The target is a segment of human carboxypeptidase Z (CPZ): NPAGECHRPPAADSATCVDLQLRTCSDAAYNHTTFPNLLQHRSWEVVEASSEYILLSVLHQLLEGQCNPDLRLLGCAVLAPRCEGGWVRRPCRHICEGLREVCQPAFDAIDMAWPYFLDCHRYFTREDEGCYDP

The starting binder is a nanobody (VHH): QVQLQESGGGLVQPGGSLRLSCAASGFTFDDYGMSWVRQAPGEGREWVSSIKSSGGQTMYADSVKGRFTIARDNVKNTLYLLMDSLKSDDTAVYYCAKPHSKRYYFPWDYWGQGTQVTVSS

Folding the sequences together gives this model.
């Protein structure tokens, strides 16, 4: 993390940290993010018009009291990834996998597929690679 | 070529009603679920309502439940949003959205140009 600087992601990505400005993600444990995000969106306008962003609204409404806010915050970690000291942190894969297992019955009950942009292997990293718990 | 054209927006007083329409062409309308999404000034887009291809199952955001009704006419290839008891918070551009998949409501790959709804006294 920035305070210790003993382990960090590659600096070659040249991340510029900006304020996290998504209202639906205001309760995230971090205040800064970067562009492009993990889905390659390059601005807040693109994020806020995207199907992925709108999907977080749908999931919040339909899965109230079951998997939220954990599922919404997982989506926030993809759309507005944590940025610290010029480095992007990726969320932990085991958190994604565990949440998918716990939440699958709720998705089945509303006949809804697991969100395509929460691919646990594509956007989430292993604990030994420096991930964080969203 | 997929085309979605919204209409029916306008200026209305609080407590008023409007009916929005979305004319669809360029795809087999009755094979797809459809959605309404809105965007208020300075805000991100917000899901409003969805309806299955058959019309048999509807879903609504909490903010519009009991006030808005989504409907479709598969003969006329038209999607509707009947809005009652309108509030100032409903002021937004309303978009008709077509999903990529015949199975799921999202992601959405085609949008209309939108129709403006303004609720003010």
């Amino acid at each position: 993390n920035p305070a210790g600087e003993c382990h960090r992601p590659p600096a070659a990505d040249s991340a510029t940290c900006v304020d996290l400005q998504l209202r639906t993600c205001s309760d995230a444990a971090y205040n800064h993010t970067t562009f492009p995000n993990l889905l390659q969106h390059r601005s807040w306008e693109v994020v806020e018009a995207s199907s992925e962003y709108i999907l977080l609204s749908v999931l919040h409404q339909l899965l109230e009291g079951q998997c939220n806010p954990d599922l919404r915050l997982l989506g926030c970690a993809v759309l507005a990834p944590r940025c610290e000291g010029g480095w992007v942190r990726r969320p932990c894969r085991h958190i994604c996998e565990g949440l998918r297992e716990v939440c699958q019955p709720a998705f089945d009950a509303i006949d809804m597929a697991w969100p395509y942009f929460l691919d646990c292997h594509r956007y989430f990293t292993r604990e030994d690679e420096g991930c964080y718990d969203p | 070529q997929v085309q979605l054209q919204e209409s029916g927006g306008g200026l209305v007083q609080p407590g008023g009603s409007l009916r929005l329409s979305c004319a669809a062409s360029g795809f087999t309308f009755d094979d797809y679920g459809m959605s309404w999404v809105r965007q208020a000034p300075g805000e991100g887009r917000e899901w409003v309502s969805s309806i299955k291809s058959s019309g048999g199952q509807t879903m609504y955001a909490d903010s519009v439940k009991g006030r808005f009704t989504i409907a479709r006419d598969n003969v006329k290839n038209t999607l509707y949003l009947l809005m009652d008891s309108l509030k100032s918070d409903d002021t937004a551009v309303y978009y008709c959205a077509k999903p990529h998949s015949k199975r799921y409501y999202f992601p959405w790959d085609y949008w209309g140009q939108g129709t403006q709804v303004t609720v003010s006294s």

The site on CPZ has a helical part, with residues from E48 to L62 and from D108 to I110, and a loop part made of D111, M112, A113, Y116 and F117. Numbering runs sequentially along each chain and follows no antibody scheme. Every structure here is predicted, and every effect comes from a calculated assessment of the interface, with nothing measured. Each mutant is built on the best design so far, the incumbent, and compared with it.

The first mutant is R103G+Y105W, in CDR3, and its predicted binding is stronger. The starting nanobody cannot be placed reliably on CPZ, so there are no earlier contacts to compare. Now W105 rests against the target's L62 and M112, while G103 only grazes the target's D111. A broad indole ring plausibly suits those hydrophobic side chains, though this pair cannot show which mutation matters. It becomes the incumbent.

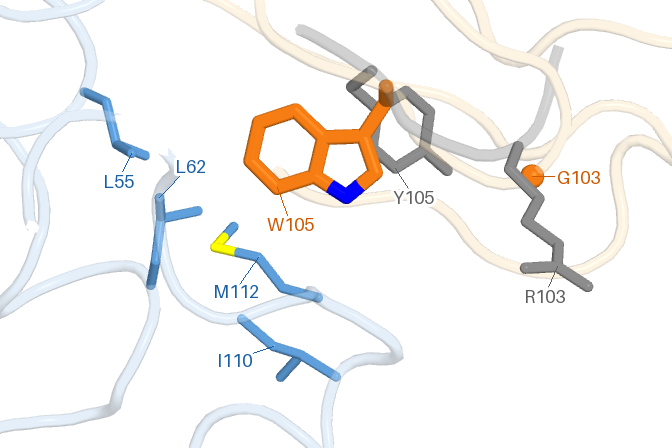
R103G+Y105W is shown near CPZ residues L55, L62, I110 and M112, with old side chains in gray, new ones in orange and the target's residues in blue. These views use one predicted model apiece and draw its polar contacts as dashes; the discussion ignores those that don't recur across predictions.

Y104V+W105Y, also in CDR3, is expected to hurt. In the incumbent, Y104 lies against the target's A113, and W105 against its L62 and M112. With both side chains made smaller, the calculation no longer settles on a convincing placement, perhaps because too little of that surface is covered.

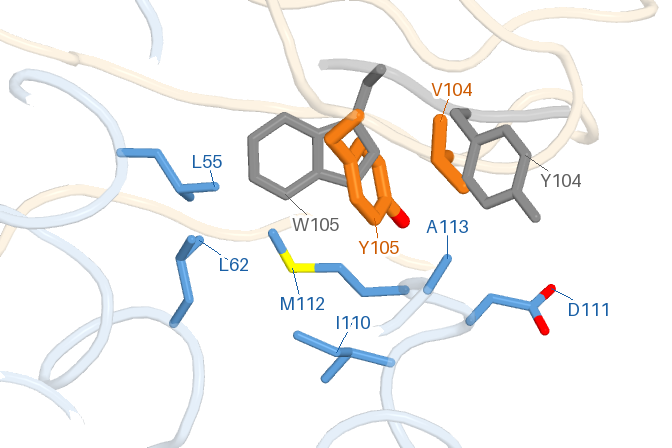
Y104V+W105Y appears with the target's L55, L62 and I110 through A113.

In CDR2, K52T+Q57N leaves predicted binding about the same. K52 had formed a salt bridge with the target's D111, while Q57 had no consistent partner; T52 and N57 merely brush that aspartate. Elsewhere, the binder's W47 and M59 pick up contacts as its E43 and R45 lose them. The changes may offset each other, and the incumbent stays.

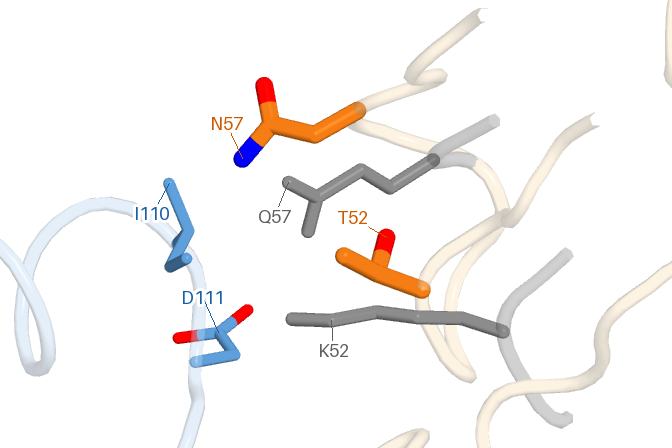
K52T+Q57N is drawn beside I110 and D111 of CPZ.

The CDR3 pair G103K+W108T also comes out level in the calculation. Where glycine hardly reached CPZ, K103 meets the target's A113. T108 keeps a backbone hydrogen bond to the target's S51 but gives up the tryptophan's packing against S51 and I54. The nanobody shifts, taking W105 off its partners and bringing its V37, W47 and M59 against the target helix. That rearrangement may compensate for the losses, but neither mutation is kept.

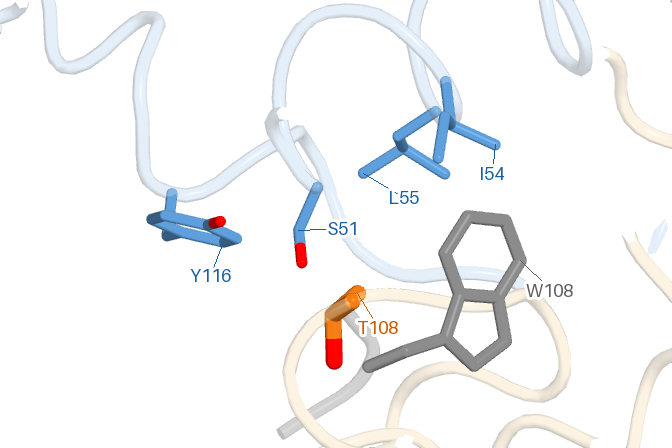
W108T is shown with the target's S51, I54, L55 and Y116.

K52G+P107I makes no real difference to predicted binding. Glycine removes the CDR2 salt bridge to the target's D111. In CDR3, proline touched only the target's Y116, whereas isoleucine also reaches S51, E52 and F117. Meanwhile, the binder's W105 loses its hold on the target's L62 and M112. This looks like another even trade, and the incumbent is unchanged.

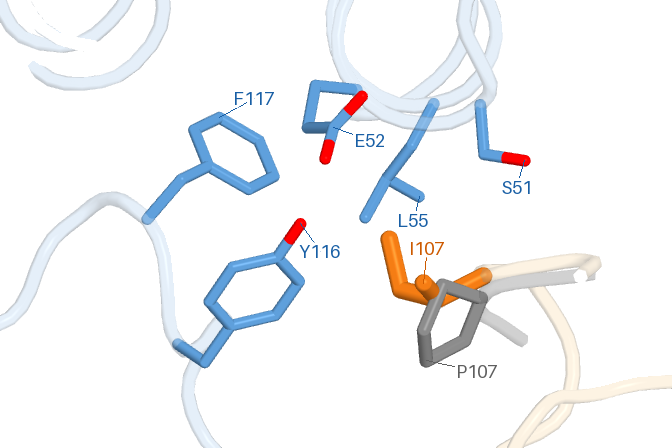
P107I sits among CPZ residues S51, E52, L55, Y116 and F117.

With K52S+Q57R, predicted binding is much stronger. S52 makes no lasting contact, and the salt bridge to the target's D111 passes to the previously idle position 57. The arginine also lies against D111 and hydrogen bonds to the backbone of the target's A109. Its long side chain and multiple donors may let it serve both partners at once, although the serine's contribution is not separated out. The binder's M59 and F106 also gain packing, on the target's I110 and Y116 respectively. Both mutations are carried forward.

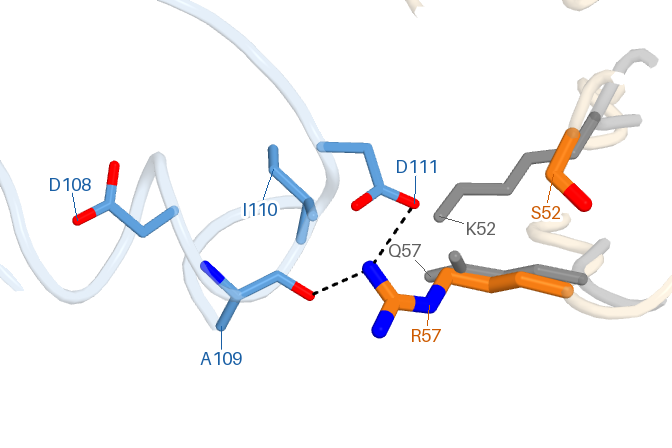
K52S+Q57R is drawn with the target's D108, A109, I110 and D111.

W105Y on its own is strongly disfavored by the calculation. In this incumbent, the tryptophan touches the target's L55, L62 and M112 and hydrogen bonds to the backbone of I110. Tyrosine keeps that bond and settles against I110, D111 and M112, but loses both leucines. The likely lesson is that the larger ring spans the gap between the target's helix and loop, which tyrosine cannot do. W105 stays.

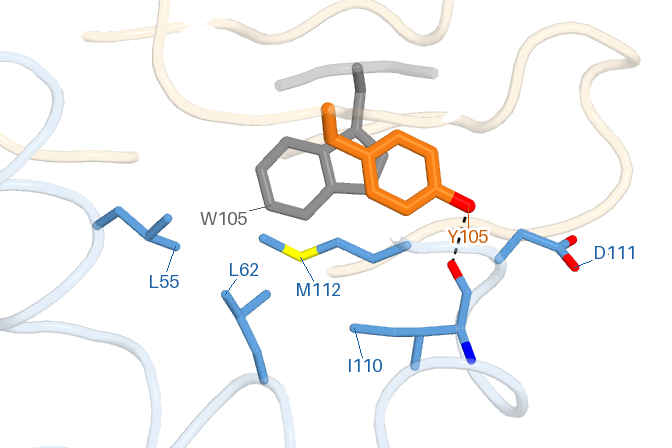
W105Y appears with L55, L62, I110, D111 and M112 of CPZ.

Next door, Y104K weakens predicted binding. The tyrosine lies along the target's D111, M112 and A113, while lysine scarcely reaches A113. The binder's R57 and W105 also lose their hydrogen bonds to the target backbone. A flat ring seems to suit this loop better than a flexible, charged chain, even with an aspartate nearby, and Y104 is retained.

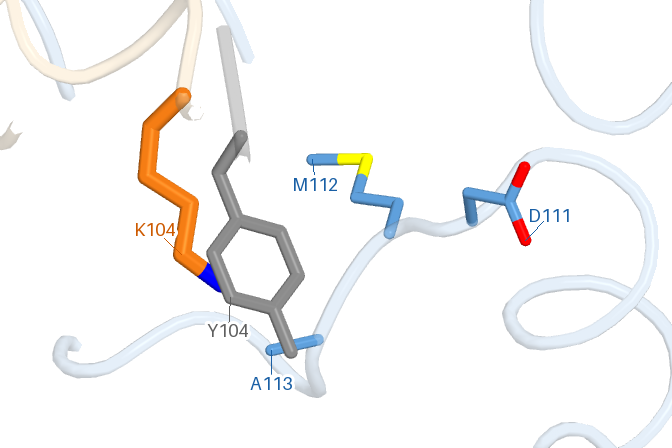
Y104K is shown beside the target's D111, M112 and A113.

W108D is expected to hurt badly. Aspartate preserves the backbone hydrogen bond to the target's S51 but loses the packing on S51 and I54. The nanobody shifts, and R57 no longer forms its salt bridge. Threonine lost the same packing at no net cost, albeit alongside G103K in an earlier incumbent, so size alone may not be the explanation. A negative charge near the target's hydrophobic I54 could be the added problem. The mutation is dropped.

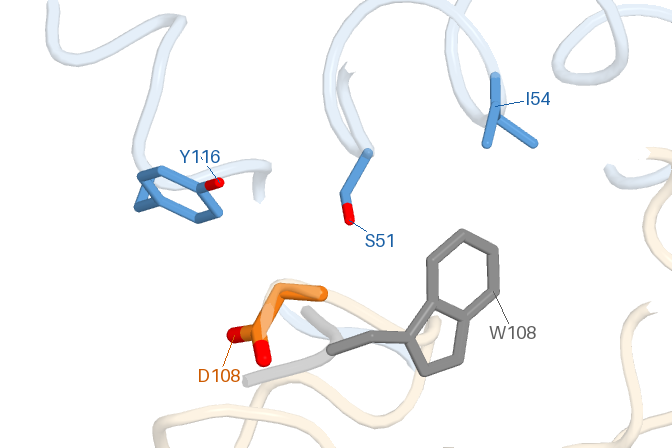
W108D is drawn with CPZ residues S51, I54 and Y116.

Back in CDR2, the calculation disfavors M59Y. Methionine touches the target's I110; tyrosine keeps that contact, adds L62 and hydrogen bonds to D111. These local contacts do not explain the result. The cost may lie farther away, where the binder's F106 comes off the target's S51, Y116 and F117. The incumbent holds.

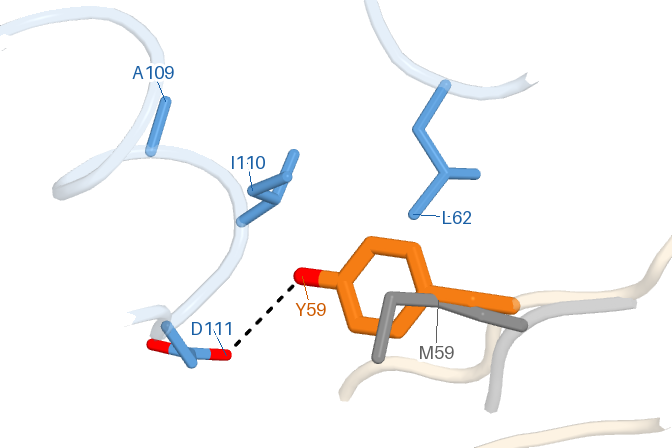
M59Y appears near the target's L62, A109, I110 and D111.

M59W, at the same position, gives much stronger predicted binding. Tryptophan retains methionine's contact with the target's I110 and extends over D111, with no notable changes elsewhere. Given the tyrosine result, an aromatic ring alone is not enough. The indole probably covers more of this patch without unsettling CDR3. This mutant becomes the incumbent.

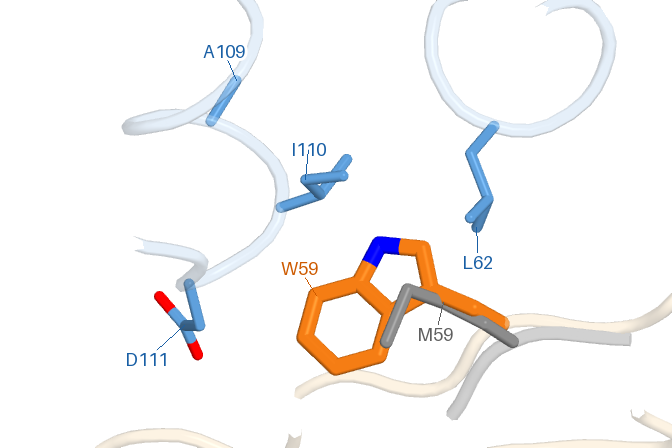
M59W is shown with L62, A109, I110 and D111 of CPZ.

For W59A+F106R, predicted binding is far weaker. W59 had covered the target's I110 and D111, and F106 had nestled among its S51, L55, M112, Y116 and F117. The mutant has no dependable placement at all. Removing the indole and putting a charge in a largely hydrophobic pocket could each do harm, and neither mutation is kept.

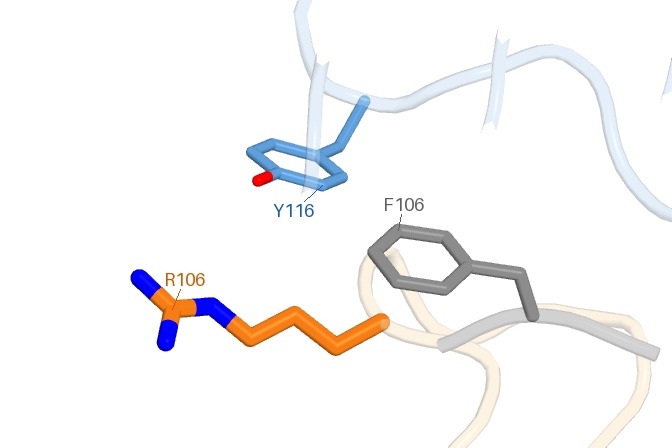
F106R is drawn near the target's Y116, with the old binder laid onto the new pose.

W59M+P107W is heavily disfavored in the prediction. W107 expands on proline's contact with the target's Y116 to reach L55, P115 and F117. M59 touches the target's L62 and I110 but not D111, which also loses its salt bridge with the binder's R57 and its contact with Y104. Undoing M59W could account for the drop by itself, so the effect of P107W remains uncertain. The incumbent stays.

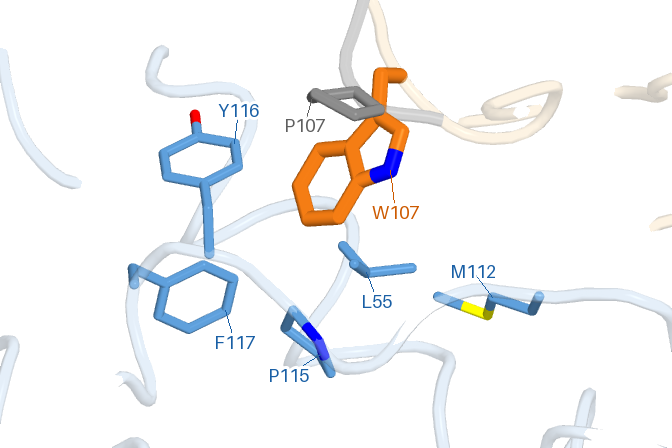
P107W sits among the target's L55, M112, P115, Y116 and F117.

Y104W+W108N is predicted to bind more weakly. Compared with tyrosine, W104 leaves the target's D111, keeps M112 and A113, and adds L55, P115 and Y116. N108 only skims the target's S51 and Y116, where tryptophan had pressed against S51 and I54. The binder's W47 and D62 lose contacts with that helix too. A looser grip there may outweigh the gains, but the two mutations cannot be judged separately, and both are set aside.

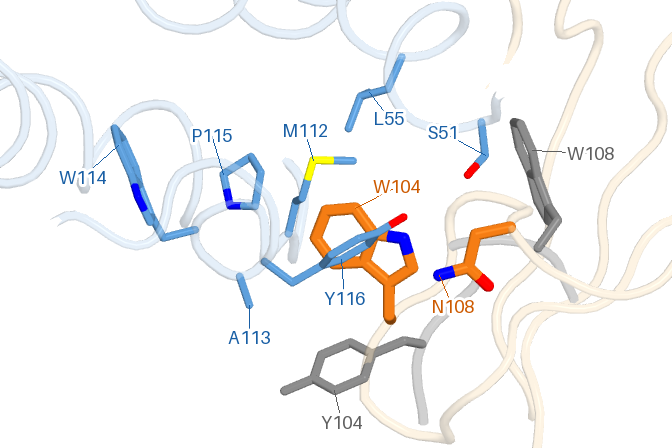
Y104W+W108N appears with the target's S51, L55 and M112 through Y116, with the old binder laid onto the new pose.

The best design of the series carries K52S+Q57R+M59W+R103G+Y105W. Its interface is confidently modelled, and its predicted binding is much stronger than that of the start.

Its sequence is: QVQLQESGGGLVQPGGSLRLSCAASGFTFDDYGMSWVRQAPGEGREWVSSISSSGGRTWYADSVKGRFTIARDNVKNTLYLLMDSLKSDDTAVYYCAKPHSKGYWFPWDYWGQGTQVTVSS

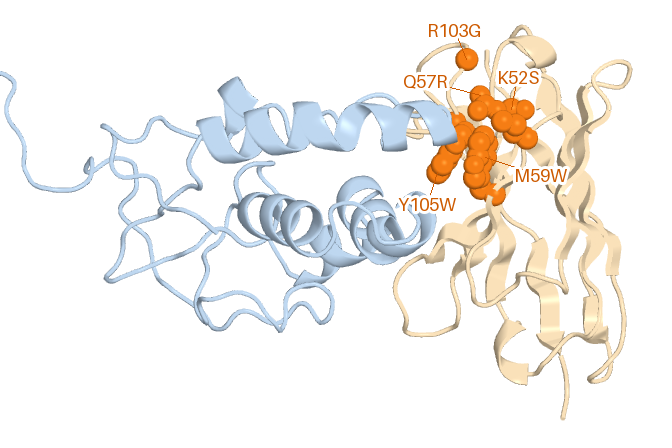
The whole final complex is shown with CPZ in pale blue, the nanobody in pale orange and the side chains that differ from the start as orange spheres.

Against this site, the predictions favor an aromatic CDR3 spread over both helix and loop. The clearest preferences are tryptophan at 105, reaching the target's L62 and M112, and tyrosine over lysine at 104, along D111 to A113. The binder's F106 fills the pocket around the target's L55, M112, Y116 and F117, with P107 beside Y116, though neither position is tested alone. W108 covers the target's S51 and I54, and the framework residues R45, W47 and D62 add support along the same helix.

In CDR2, the predictions favor tryptophan at 59, over the target's I110 and D111, and arginine at 57, paired with serine at 52, to engage D111 and the A109 backbone. They disfavor tyrosine at 59 or 105, and charged replacements for the CDR3 rings, namely lysine at 104, aspartate at 108 and possibly arginine at 106. They also caution against judging a side chain by its own new contacts, since a local gain often comes with a loss elsewhere in the interface.